Nanobody substitutions against a bacterial AcrR family regulator

The target was a bacterial AcrR family transcriptional regulator: MSDKFDKQDDALEPVSPTDRRVRADAQRNLDGLLQAAMTVFAESGVDAPVREIAKKAGVGVGTVYRHFSQRSDLIKAVFRREIDACADAASVLAKEHGPGEALAQWMQRYVDFISAKRGLAAALHSGDPAYEALPAYFDKRLRPALESLLGAAAAAGEIRAGVEPNDLLRAVASLCTSANDVGADHSRRMVALLVDGLRYGANRHNHK

The starting nanobody, numbered sequentially along its chain, was: EVQLVESGGGLVQAGGSLRLSCVASGISSNNFSMAWYRQPPGNERDWVATIHSGRELYADSVKGRFTVSRDNAKNTLYLQMNSLEPEDTATYYCWDYFTIIWGQGTLVTVSS

The structures and binding effects described here are plausible, but they were computed and never measured.

The first variant combined Ser33→Tyr in CDR1 with Leu57→His in CDR2, and its predicted affinity was far lower than the starting design's. Ser33 had hydrogen-bonded to the target's His125, while Leu57 lay against the target's Gly127 and Glu132. The variant could not be placed reliably, so crowding by the tyrosine and loss of the leucine's nonpolar contact both remained possible causes.

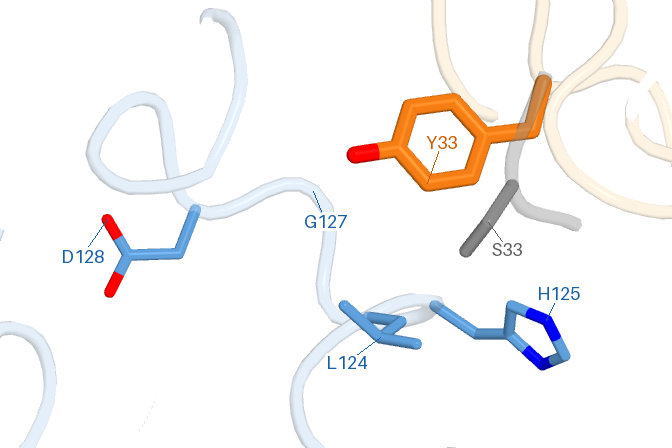
Ser33→Tyr near the target's Leu124, His125, Gly127 and Asp128, with the old side chain gray, the new one orange and target residues blue. The close-ups each come from a single predicted structure, whose polar contacts are dashed; the text follows the consensus of the predictions, so the two can differ.

Tyr97→Asn in CDR3 was predicted to weaken binding greatly. The tyrosine had rested against the target's Leu124 and Pro135 and hydrogen-bonded to its Glu132. No dependable binding mode emerged with asparagine, which can form hydrogen bonds but probably lacked the ring surface this patch needed.

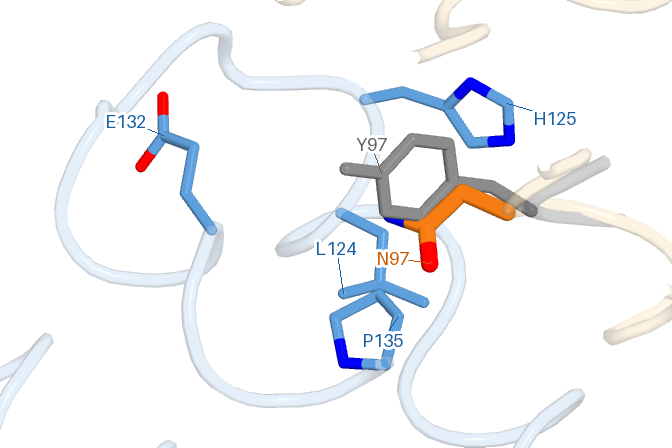
Tyr97→Asn with the target's Leu124, His125, Glu132 and Pro135.

With Thr50→Lys and Arg55→Tyr, both in CDR2, predicted affinity decreased sharply. Thr50 had hydrogen-bonded to the target's Glu132, and Arg55 to the backbone of its Ser126. A lysine near a glutamate might look attractive, but it may have been too long for the space. The modelled complex was too uncertain to separate the two effects.

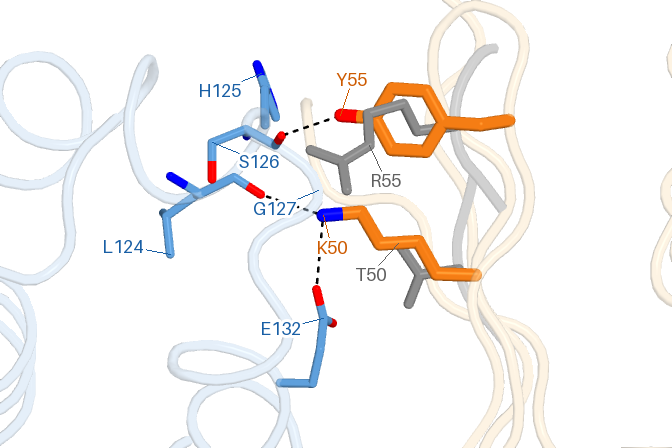
Thr50→Lys and Arg55→Tyr beside the target's Leu124 to Gly127 and Glu132.

Arg55→Lys together with Ile100→Phe in CDR3 was predicted to strengthen binding, and this variant became the working design. Phe100 kept the isoleucine's contacts with the target's Ile114, Lys117 and Phe138 and also reached Phe113. Lys55 gave up the hydrogen bond to Ser126, and the binder's His52 and Leu57 lost contacts with Glu132. Better filling of a hydrophobic pocket seemed the likelier source of the gain, although neither substitution was tried alone.

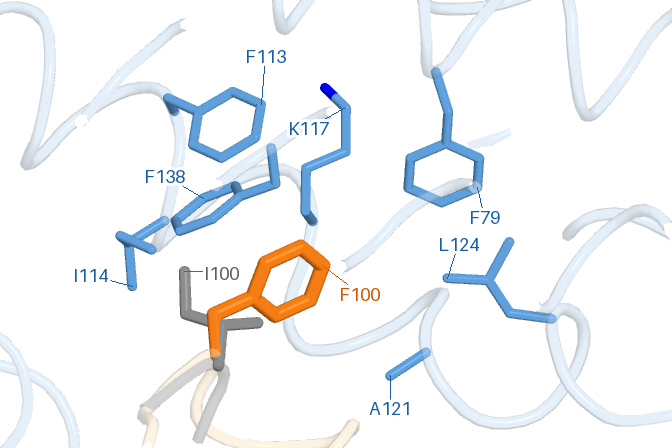
Ile100→Phe among target residues including Phe113, Ile114, Lys117 and Phe138.

A variant carrying Ser33→Glu and, in CDR3, Trp95→Tyr was predicted to bind much more weakly than the working design. Ser33 had touched the target's His125, and Trp95 had covered its Pro135 and Phe138. With no trustworthy structure, I could not tell whether the added charge or the smaller ring mattered more.

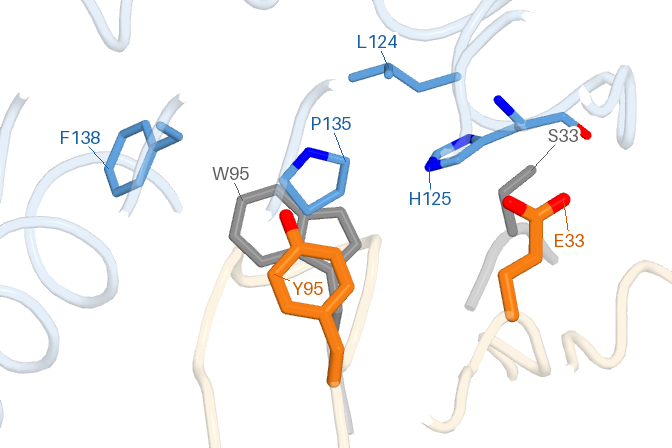
Ser33→Glu and Trp95→Tyr with the target's Leu124, His125, Pro135 and Phe138.

Predicted affinity was lower with Thr99→Asp in CDR3. Both side chains only grazed the target's Ala173 and Thr177, so local contacts did not explain the drop. Elsewhere, the binder's Val2 lost its hold on the target's Ser174, and Thr50 lost its hydrogen bond to Glu132.

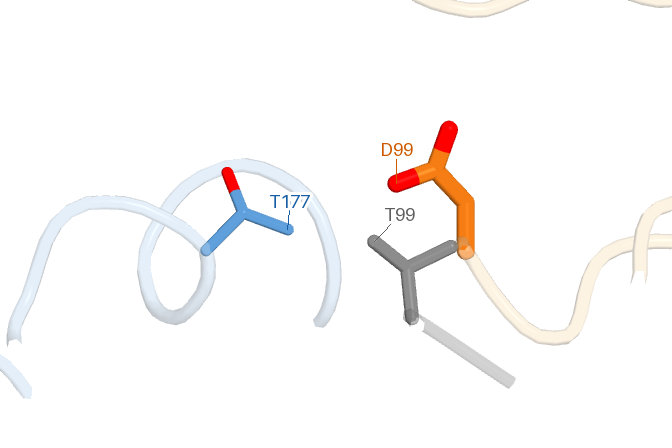
Thr99→Asp next to the target's Thr177.

Gly26→Ser in CDR1 also decreased predicted affinity. Glycine had brushed the target's Thr177, whereas serine made no lasting contact, and the binder's Val2 and Thr50 lost contacts with Ser174 and Glu132, respectively. Glycine permits backbone angles that other residues resist, so an indirect effect on loop shape was one possibility.

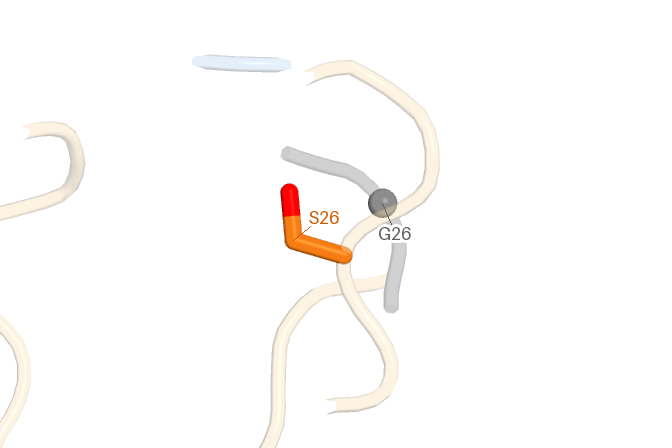
Gly26→Ser, with no target residue near enough to be drawn.

Phe100→Val was predicted to weaken binding. Valine still met the target's Lys117 and Phe138 but fell short of Phe113 and Ile114. Because both side chains are hydrophobic, this suggested that the pocket rewarded size and reach as well as nonpolar character.

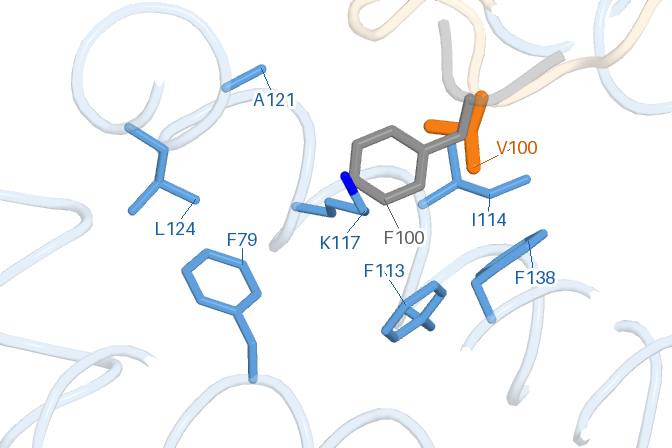
Phe100→Val among target residues including Phe113, Ile114, Lys117 and Phe138.

Tyr97→His left predicted affinity essentially unchanged, and the working design kept its tyrosine. Histidine retained the hydrogen bond to the target's Glu132 but lost the tyrosine's close contacts with His125 and Pro135. Given the asparagine result, a flat aromatic ring may have been what made this smaller residue acceptable.

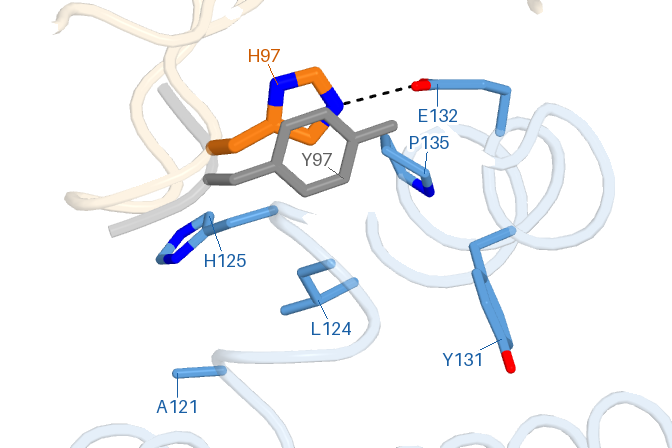
Tyr97→His with target residues including His125, Glu132 and Pro135.

When His52→Asp in CDR2 was paired with Phe100→Gln, predicted affinity decreased steeply. His52 had hydrogen-bonded to the backbone of the target's His125 and leaned on His125 and Ser126, while Phe100 occupied the hydrophobic pocket. No convincing complex was obtained. Either an aspartate facing a backbone carbonyl or an amide buried among nonpolar residues could have been costly.

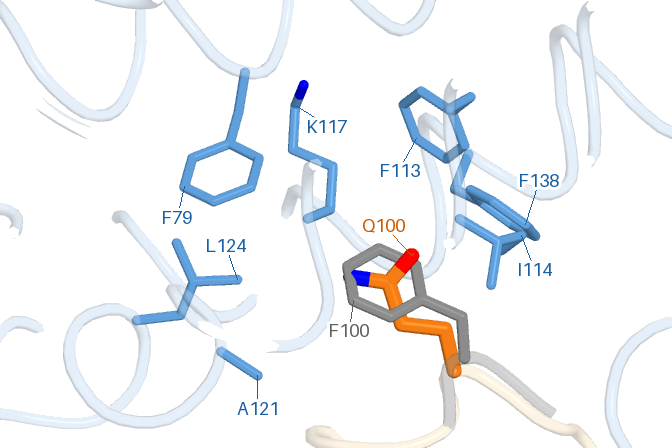
Phe100→Gln, with the variant laid onto the earlier design's pose, near the target's Phe79, Phe113, Leu124 and Phe138.

The Tyr97→Trp variant was predicted to bind more tightly, and it became the working design. Tyrosine had touched the target's His125 and Pro135 and hydrogen-bonded to Glu132. Tryptophan instead spread across Leu124, Tyr131 and Pro135 and made a backbone hydrogen bond with His125. The broader ring apparently more than repaid the lost bond to Glu132, as well as a lost contact between the binder's Thr50 and that glutamate.

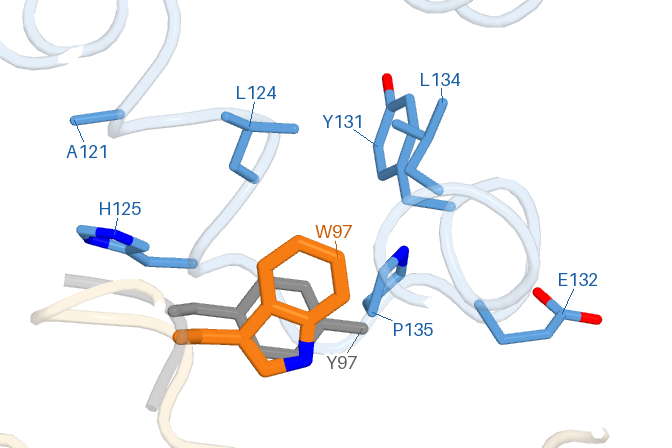
Tyr97→Trp with target residues including Leu124, His125, Tyr131 and Pro135.

Combining His52→Tyr with Thr99→Asp gave lower predicted affinity. Tyr52 lay against the target's His125 and Ser126 but lacked the histidine's hydrogen bond to the His125 backbone and its contact with Gly127. Asp99 gained a hydrogen bond to the target's Thr177, and the binder's Ser33 gained contact with His125, but these apparently did not compensate.

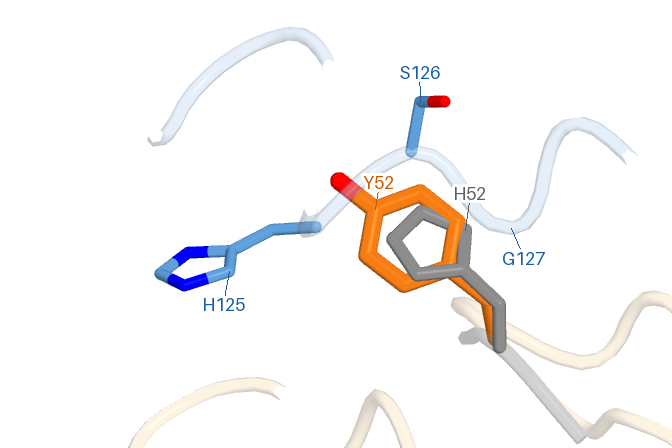
His52→Tyr beside the target's His125, Ser126 and Gly127.

Thr99→Asp alone, now in the Trp97 background, made little difference to predicted affinity and was not kept. Like threonine, aspartate only skimmed the target's Ala173, though the binder's Val2 and Phe98 lost backbone hydrogen bonds. This pointed to Tyr52 as the likelier liability in the preceding pair, and showed that one substitution could fare differently in different backgrounds.

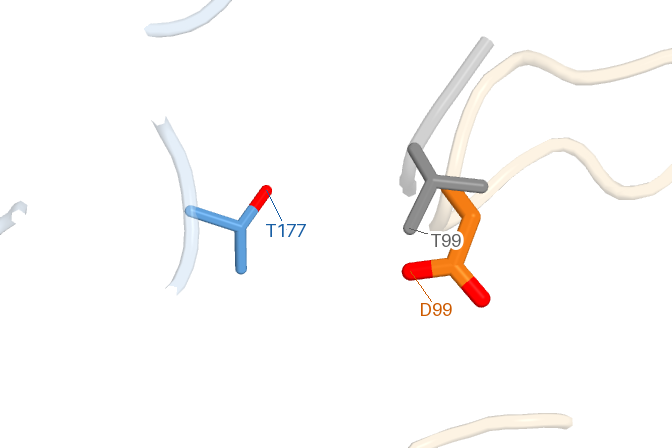
Thr99→Asp near the target's Thr177.

His52→Tyr with Phe98→Asp in CDR3 was predicted to weaken binding severely. Phe98 had rested on the target's His125 and made a backbone hydrogen bond with its Lys117, while His52 held the stretch from His125 to Gly127. The variant had no reliable placement. Since the earlier Tyr52 variant had suffered less, exchanging the ring at 98 for a charge probably added to the damage.

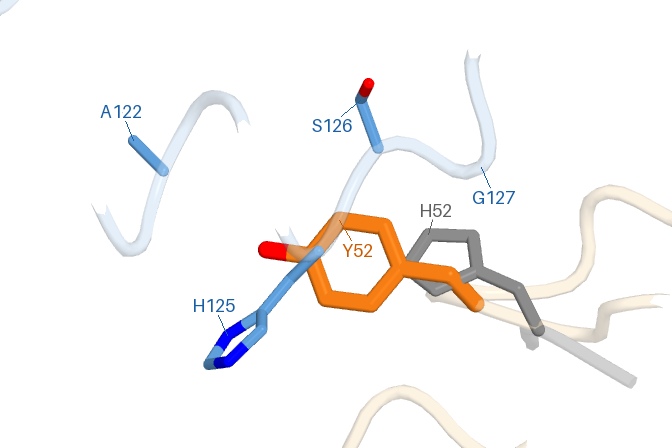
His52→Tyr with the target's Ala122, His125, Ser126 and Gly127.

For Gly26→Gln plus Trp95→Tyr, predicted affinity was far lower. Neither residue at 26 engaged the target consistently. Tyr95 kept the target's Pro135 but no longer reached Phe138. The binder's Thr50 and Trp97 gained contact with Glu132, while its Val2, Arg45 and Phe98 lost interactions. Both Tyr95 variants had thus fared badly, but Gly26 had proved sensitive too, so the blame could not be assigned.

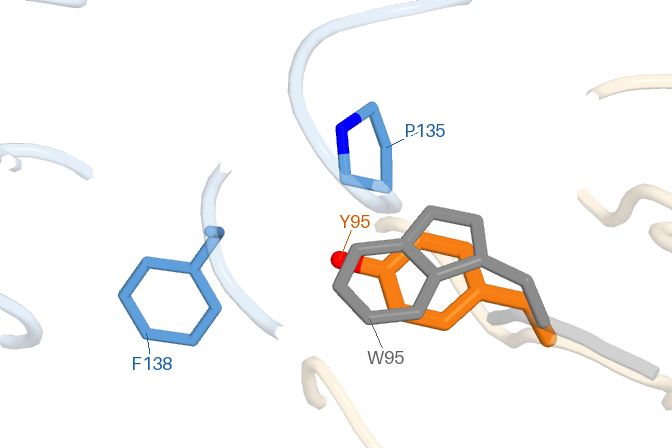
Trp95→Tyr with the target's Pro135 and Phe138.

Phe98→Tyr was predicted to bind about as tightly as the working design, which stayed as it was. The ring still lay on the target's His125, and the backbone hydrogen bond with Lys117 persisted. The added hydroxyl seemed to be tolerated without contributing anything.

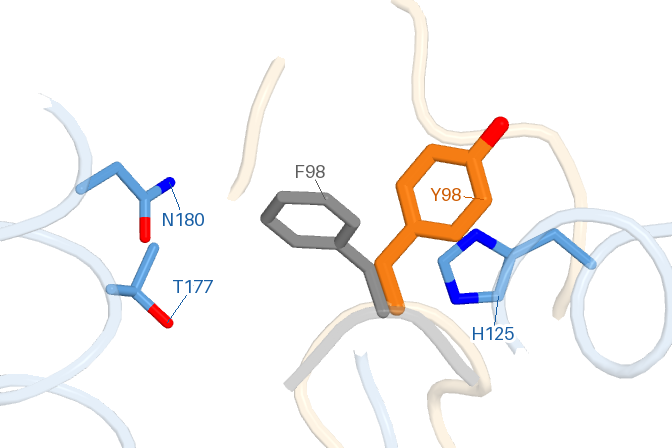
Phe98→Tyr near the target's His125, Thr177 and Asn180.

Replacing neighboring rings through Trp97→Ile and Phe98→Leu decreased predicted affinity greatly. Ile97 touched the target's Ala121, Leu124 and His125 but left Tyr131 and Pro135. Leu98 lost the His125 contact and the hydrogen bond with Lys117. The binder's Ser33 and Tyr37 gained contacts, while His52 slipped off the target's Ser126 and Gly127. Aliphatic side chains appeared to be poor stand-ins for these rings, though their separate costs were unknown.

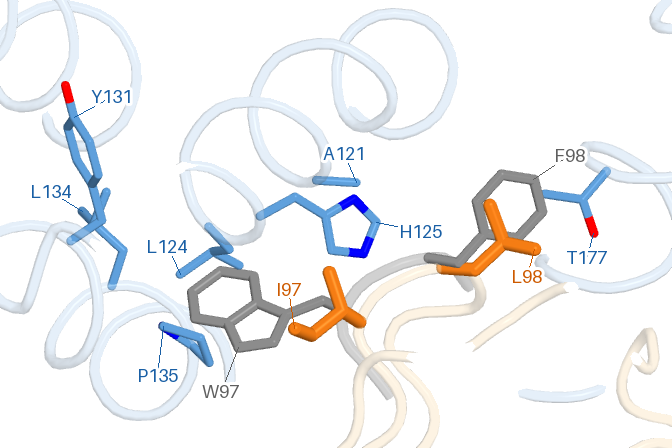
Trp97→Ile and Phe98→Leu with target residues including Leu124, His125, Tyr131 and Pro135.

The best design overall carried Arg55→Lys, Tyr97→Trp and Ile100→Phe. Its predicted affinity was far higher than at the start, and its interface was modelled with confidence. Its sequence was: EVQLVESGGGLVQAGGSLRLSCVASGISSNNFSMAWYRQPPGNERDWVATIHSGKELYADSVKGRFTVSRDNAKNTLYLQMNSLEPEDTATYYCWDWFTFIWGQGTLVTVSS

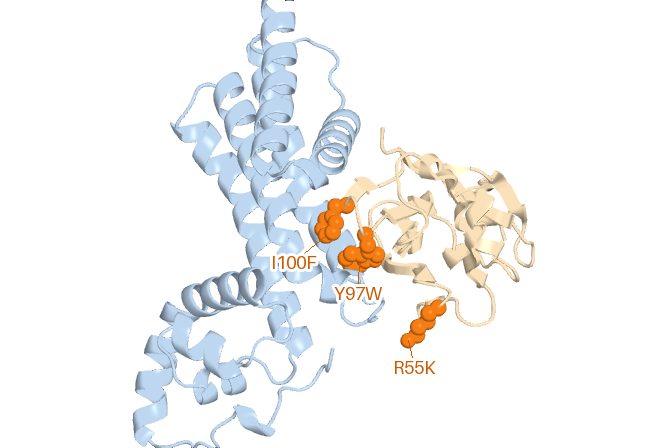
The whole final complex, with the target pale blue, the binder pale orange and side chains that differ from the start as orange spheres.

Taken together, the predictions favored an aromatic CDR3 against this target. The binder's position 100 did best with phenylalanine, which in the final model sat among the target's helical residues Phe79, Phe113, Lys117, Leu124 and Phe138. Position 97 preferred tryptophan across Leu124, Tyr131 and Pro135, with tyrosine and histidine behind it. Position 98 accepted phenylalanine or tyrosine against His125. Trp95, over Pro135 and Phe138, and His52, bonded to the His125 backbone, looked worth keeping, although both were only changed in pairs.

The binder's framework supplied the rest, untested by substitution. Glu44 and Arg45 formed salt bridges with the target's Lys140 and Asp139, Tyr37 and Trp47 met Glu132, and Trp102 lay on Pro135 and Asp139. The predictions argued against a small side chain at 100, a non-aromatic one at 97 and replacing Gly26, and aspartate at 99 brought no benefit. Larger or charged residues at 33 and 50 also deserved caution, though that evidence came only from paired substitutions.